Fitting a nanobody to a ferredoxin surface

How does a binder grip a surface where a bulky tryptophan sits among charged glutamates, a histidine and exposed backbone? Burying nonpolar atoms generally pays, but polar groups stripped of water need new partners. Here that surface belongs to a non-heme iron oxygenase ferredoxin subunit from Erythrobacteraceae.

Target sequence: MVSNLVELGEASQIPKGEMKAFSIDGLGEIAVYHVDDEWFATDDVCSHAIASLTEGWLEGFTVICPAHSGEFDIRSGKALCFPATEPINTYQVWVEGGKLLVNTTPNKNDDTHASSPQCQ

Starting nanobody: QVQLQESGGGLVQAGGSLRLSCAVSGSTFGIALTGWYRQAPGKQREFVASITSGGSTDYRDSVKGRFTISRDNAKNTVYLQMNSLKPEDTAVYYCNALQRLYPGTKLYKRYWGQGTQVTVSS

A model of the two together, with the target as the first chain:
Amino acid sequence: MVSNLVELGEASQIPKGEMKAFSIDGLGEIAVYHVDDEWFATDDVCSHAIASLTEGWLEGFTVICPAHSGEFDIRSGKALCFPATEPINTYQVWVEGGKLLVNTTPNKNDDTHASSPQCQ
Amino acid sequence: QVQLQESGGGLVQAGGSLRLSCAVSGSTFGIALTGWYRQAPGKQREFVASITSGGSTDYRDSVKGRFTISRDNAKNTVYLQMNSLKPEDTAVYYCNALQRLYPGTKLYKRYWGQGTQVTVSS
């Protein structure tokens, strides 16, 4: 039995160019991003400092944490800018029938197709 | 387009002070965050300090208590006051700004200045 699928509500609650945090029982805070008609999800808590990533800023696929300007790639969870060096988890997220769905099991692959971490 | 011009760098003895300026020009509406980064030779560029449009400030731990970021809205200029300078503060200092790309979204565009050299001798 698979019990890691969670419905987050209407996809319309996150317009294009927005991000929103969701509290999920047994997991904590997950950030969901709606960028370029694609959907992404990560841990919402910045790995460098305790802060909510959805309270920060998006530049393309880079989320910028409001504390110490830690930067992460929302597609891979990779830390992009010193002092952030620890990655954050990512999750599968998609829209089905107008509803936003997330798999609460973290993605296991470390996708290294992105550039080496440096402040962009 | 936003343009950023740093000034105020130079050579200073350890324990001394410098004030960096970042003059912000062009289409400046919607700038949410302005800050300073630095890069020493052979090292990654690193966060130093930032100030939000609302005036909230943030600092890298190693400069907290020595550096102060501030803004003069009348001059569209952000300052970094650097006191008690140490040789490890030697770097090129870059001004950085995040400008909202579209109203009602969290999407931003980042702009960088050209940098100003700070050299702290012992």

All structures and outcomes here come from computation, not experiment. Numbering runs sequentially along each chain rather than following an antibody scheme.

The starting nanobody is the first running best. Its CDR3 loop pairs backbone to backbone with target L58 and rests against target W57, while CDR2 meets target H68. Every substitution is in the binder.

Problem: The D58N variant and the running best bind about equally. True or false?

Solution: True, as modelled. In CDR2, D58 hydrogen bonds to target H68 and its backbone. Asparagine still touches that histidine but bonds to the backbone of target A67, apparently an even trade. D58 stays.

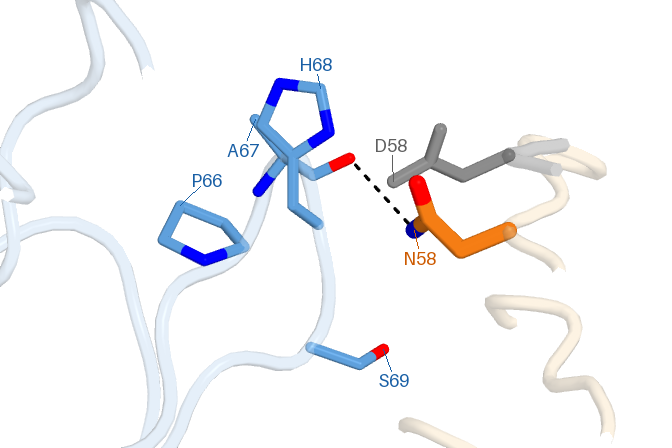
D58N beside target A67 and H68, with the old side chain gray, the new one orange and target residues blue. Here and below, any dashes link polar atoms that lie close in one sampled model; only those that persist from model to model count as bonds in the text.

Problem: Does A32I+L98A disrupt association with the target?

Solution: Yes, predicted association suffers badly, and the pair is dropped. In CDR3, L98 lies against target W57 and I64, while A32 in CDR1 only grazes the tryptophan. The variant has no reliable placement. Lost packing at 98 or crowding at 32 could be responsible.

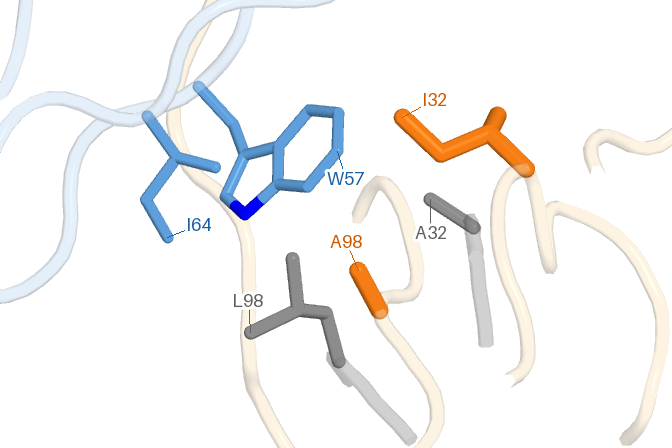
A32I+L98A with target W57 and I64.

Problem: Does the L107V variant show enhanced affinity over the running best?

Solution: No, predicted affinity is diminished, so leucine stays. This CDR3 residue rests on target G17 and L58. The shorter valine may not reach as well, though its binding geometry is uncertain.

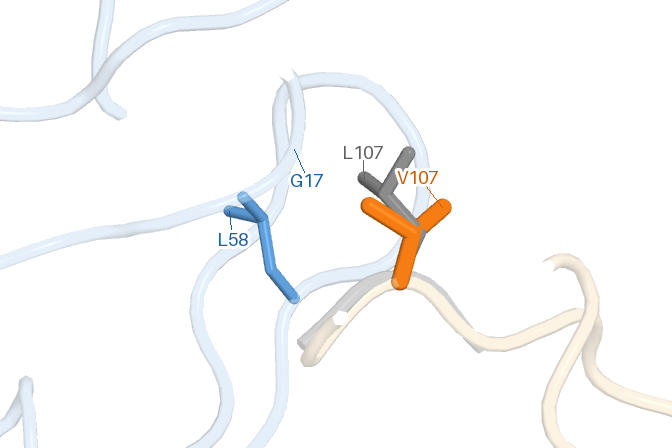
L107V with target G17 and L58.

Problem: Would K106R+Y108V strengthen the binder's grip?

Solution: Yes, modelled binding strengthens, making this the running best. Both CDR3 positions keep their backbone bonds to target L58. Arginine gives up lysine's backbone bond to target G17, but adds a salt bridge to target E55 and hydrogen bonds to the backbone of target E55 and G56. Valine touches target W57, as tyrosine does, and also target E59. This variant alone cannot divide the credit.

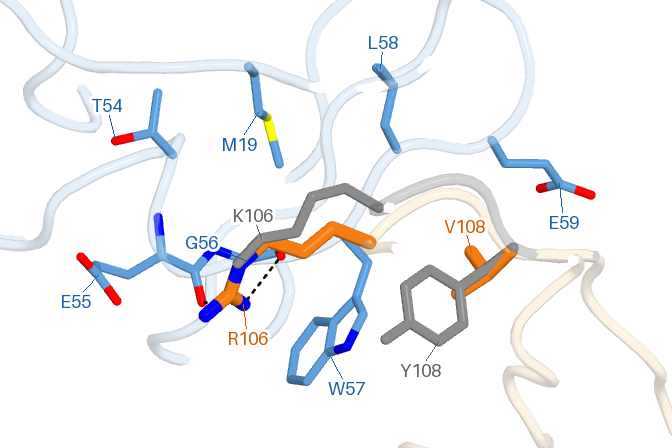
K106R+Y108V with target M19 and the stretch from T54 to E59.

Problem: Which direction does binding move with T52S?

Solution: Nowhere; the prediction stays about flat. Neither side chain makes lasting target contact from this CDR2 position, so losing a methyl group probably matters little. T52 remains.

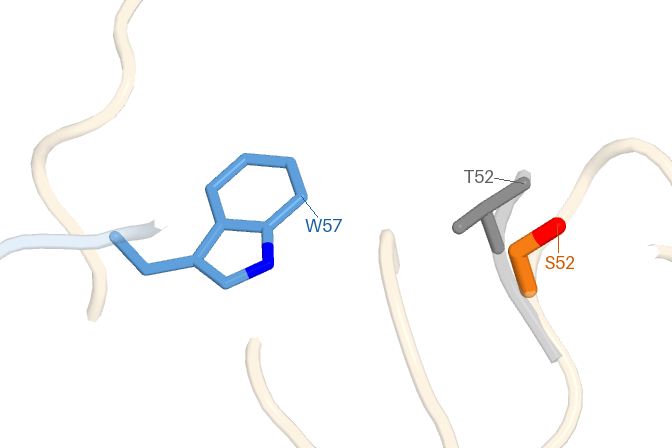
T52S with target W57.

Problem: The A32S variant binds about as well as the running best. True or false?

Solution: True, by prediction. Alanine and serine both lean on target W57. Binder T105 gains a hydrogen bond to the backbone of target G17 without evident benefit, and A32 stays.

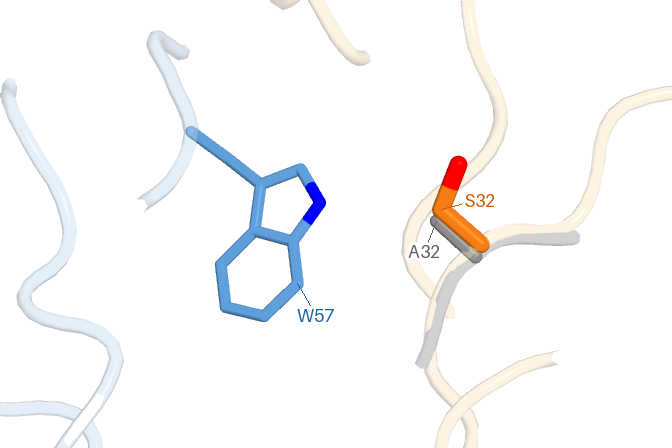
A32S with target W57.

Problem: Does D58N disrupt association now that K106R+Y108V is in place?

Solution: No, predicted association is promoted, and this becomes the running best. Aspartate's packing and hydrogen bond at target H68 give way to asparagine resting on target A67. These contacts do not explain the gain, but the same substitution evidently fares differently in a new background.

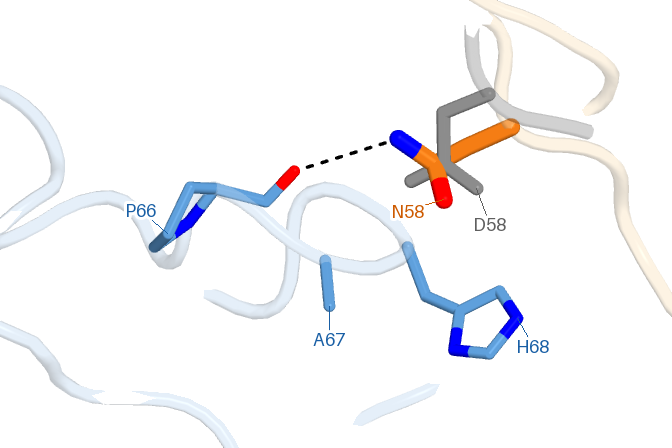
D58N with target P66, A67 and H68.

Problem: Does the R106M variant show enhanced affinity?

Solution: No, computed affinity is greatly diminished, so R106 stays. Methionine keeps contact with target M19 and the backbone pairing with target L58. It loses the salt bridge to target E55 and the bonds to the backbone of target T54, E55 and G56, suggesting that arginine's polar tip matters.

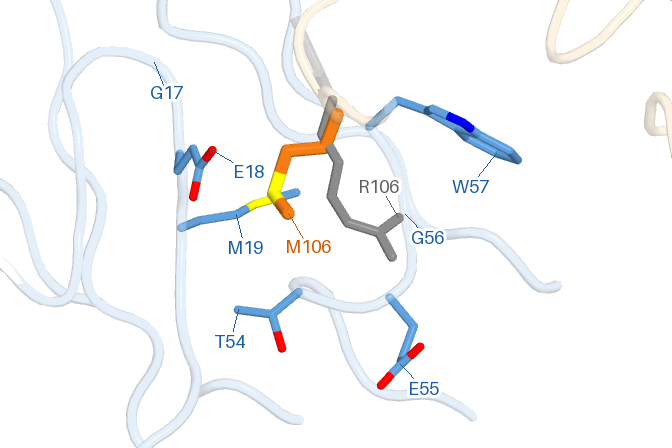
R106M with target E18, M19, T54, E55 and G56.

Problem: Would V108Y strengthen the grip?

Solution: No, the predicted grip is far weaker, and valine stays. Restoring tyrosine replaces valine's fit against target W57 and E59 with no dependable arrangement. In this background the compact side chain matters, perhaps because its branching suits strand pairing.

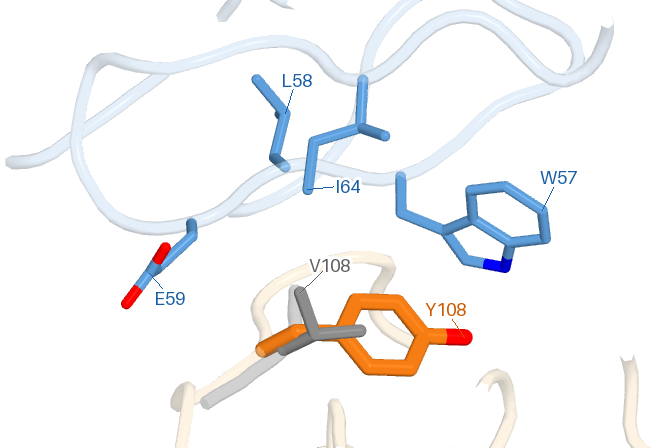
V108Y with target W57, L58, E59 and I64.

Problem: Which direction does binding move with R106V+R110I?

Solution: Downward in the prediction, so neither is kept. Backbone bonds to target L58 and E59 survive, and both new CDR3 side chains find packing. However, R106's salt bridge to target E55 disappears, as do R110's to target E59 and E71. Either loss could contribute.

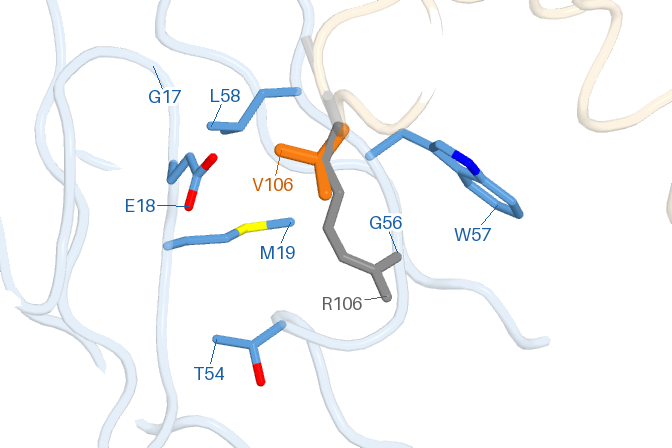
R106V with target M19, G56, W57 and L58.

Problem: The L98I+R106T variant and the running best bind about equally. True or false?

Solution: False; it is predicted to bind far worse and is set aside. No trustworthy complex emerges. Threonine is probably too short to replace arginine around target E55, and isoleucine may disturb leucine's fit against target W57 and I64.

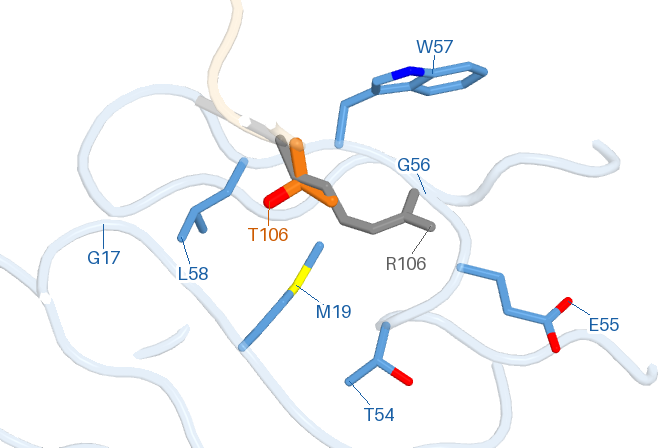
R106T with target M19, T54, E55 and G56.

Problem: Does L33E disrupt association?

Solution: No, modelled association is strongly promoted, giving a new running best. This CDR1 position leaves target W57 to touch and hydrogen bond with target H68, while binder R100 and R106 take up packing on the tryptophan. A carboxylate is a good acceptor for histidine, and the new contacts seem to outweigh losses elsewhere, including R106's bond to the backbone of target T54.

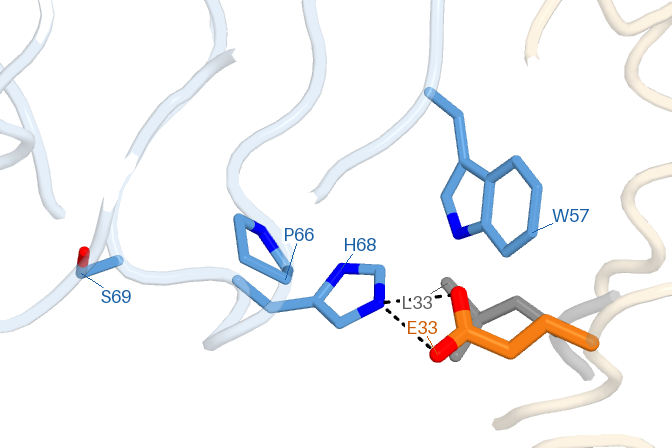
L33E with target W57, P66, H68 and S69.

Problem: Does the N58L variant show enhanced affinity?

Solution: No, expected affinity falls sharply, and N58 stays. Asparagine now bonds to the backbone of target P66, which leucine's side chain cannot do. Leucine settles against target A67 and H68, and binder E33 and Y37 lose their hydrogen bonds to that histidine, plausibly a major cost.

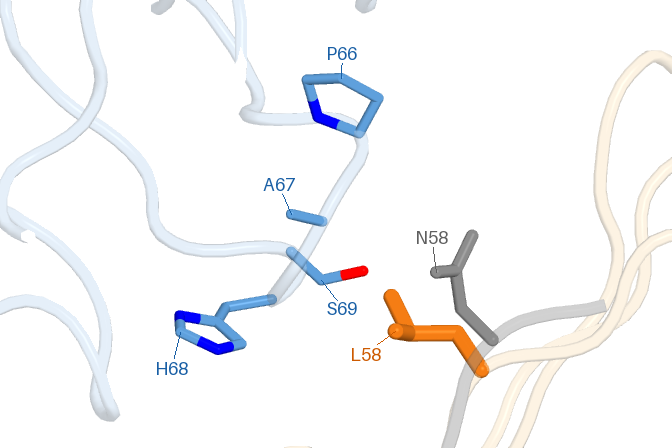
N58L with target P66, A67, H68 and S69.

Problem: Would V108P strengthen the grip?

Solution: No, it greatly weakens predicted binding, leaving no reliable docking, so valine stays. V108 pairs with the backbone of target L58. Proline lacks an amide hydrogen and restricts the chain, which probably breaks that pairing.

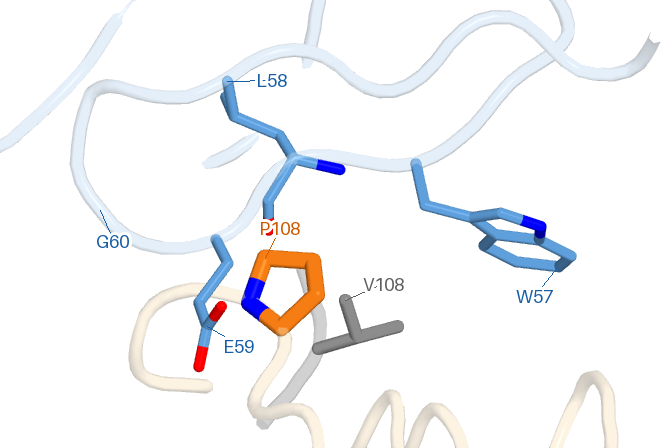
V108P laid onto the earlier design's pose, with target W57, L58 and E59.

Problem: Which direction does binding move with N58D+V108Y?

Solution: Steeply downward, as computed, and the pair is dropped. The variant cannot be placed with confidence. It removes both the amide that bonds to target P66 and the valine against target W57 and E59. The earlier V108Y result suggests tyrosine could account for much of this.

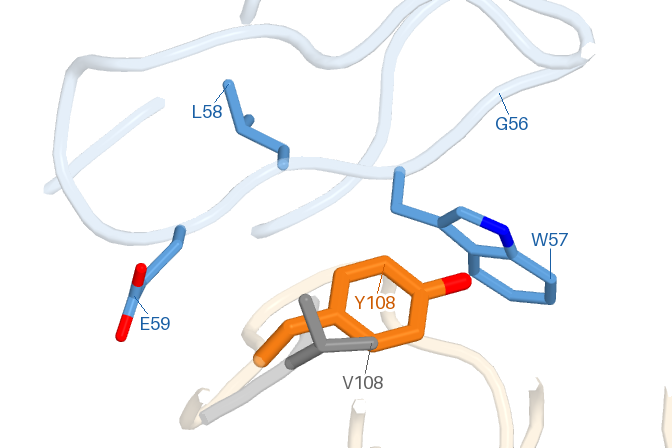
V108Y laid onto the earlier design's pose, with target G56, W57, L58 and E59.

Problem: The K109E variant and the running best bind about equally. True or false?

Solution: True, in the prediction. Either CDR3 side chain only brushes target E59, which may explain why charge reversal is tolerated. Binder R110 regains a salt bridge to that glutamate without clear benefit, and K109 stays.

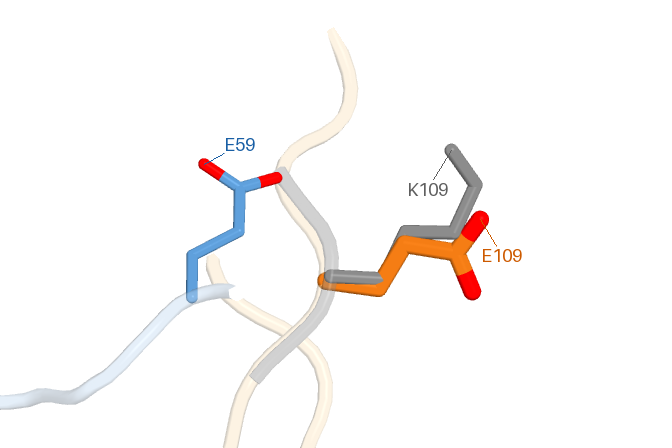
K109E with target E59.

Problem: Does N58D+K109E disrupt association?

Solution: Yes, predicted association weakens, and neither is kept. Since K109E alone changes little, N58D is the likely cause. Aspartate abandons the backbone of target P66 and bonds to target H68, apparently displacing binder E33 and Y37 from the histidine.

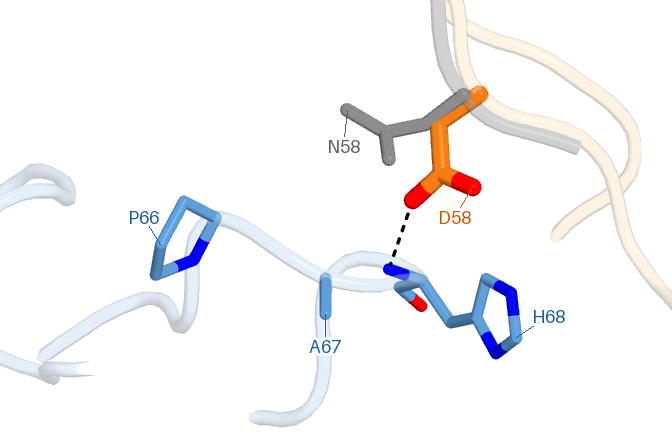
N58D with target P66, A67 and H68.

Problem: Does the R100G+L107I variant show enhanced affinity?

Solution: No, modelled affinity is much diminished, and the running best stands. In CDR3, glycine loses R100's contact with target W57, while isoleucine keeps target G17 but loses target L58. The binder shifts, and its E33 and Y37 release target H68. Neither substitution can be blamed alone.

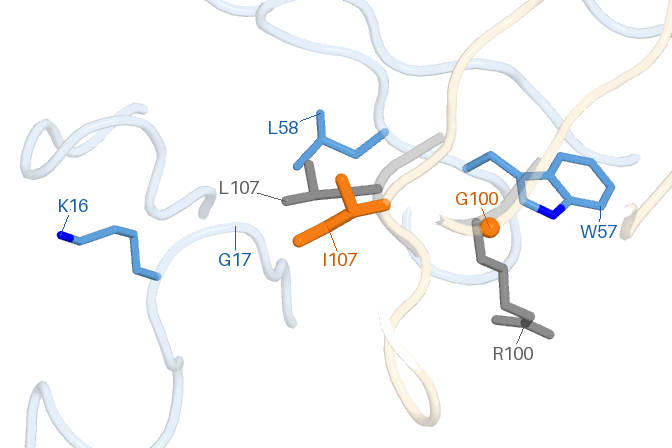
R100G+L107I with target K16, G17, W57 and L58.

The overall best design carries L33E+D58N+K106R+Y108V. It is predicted to bind far better than the start, with a confidently modelled interface.

Final sequence: QVQLQESGGGLVQAGGSLRLSCAVSGSTFGIAETGWYRQAPGKQREFVASITSGGSTNYRDSVKGRFTISRDNAKNTVYLQMNSLKPEDTAVYYCNALQRLYPGTRLVKRYWGQGTQVTVSS

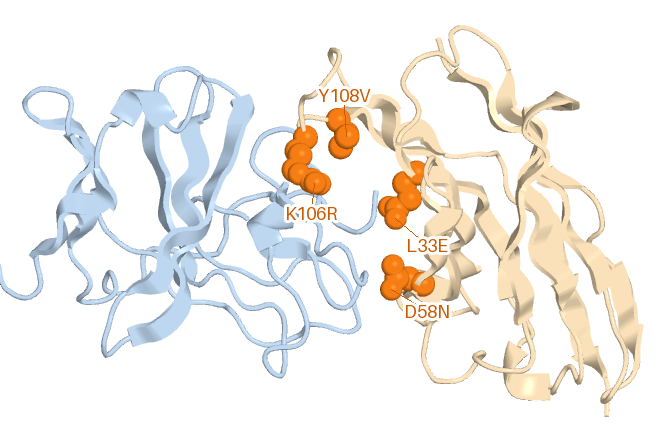
The final complex, with the target pale blue, the binder pale orange and side chains that differ from the start as orange spheres.

The predictions favor a CDR3 that pairs its backbone with target L58 through binder positions 106 and 108. They prefer arginine at 106, donating hydrogen bonds to the backbone of target E55 and G56, and compact valine at 108. Binder L107 supplies neighboring packing, A32, L98 and R100 help surround target W57, and R110 pairs with target E71, although 98, 100 and 110 are never varied alone.

Around target H68, the predictions favor glutamate at binder position 33, supported by Y37, with asparagine at 58 bonding to the backbone of target P66. Binder positions 32 and 52 tolerate serine, and 109 tolerates glutamate. The choices to avoid are nonpolar replacements at 106, valine at 107, tyrosine or proline at 108, and side chains at 58 that compete with binder E33 for the target's histidine.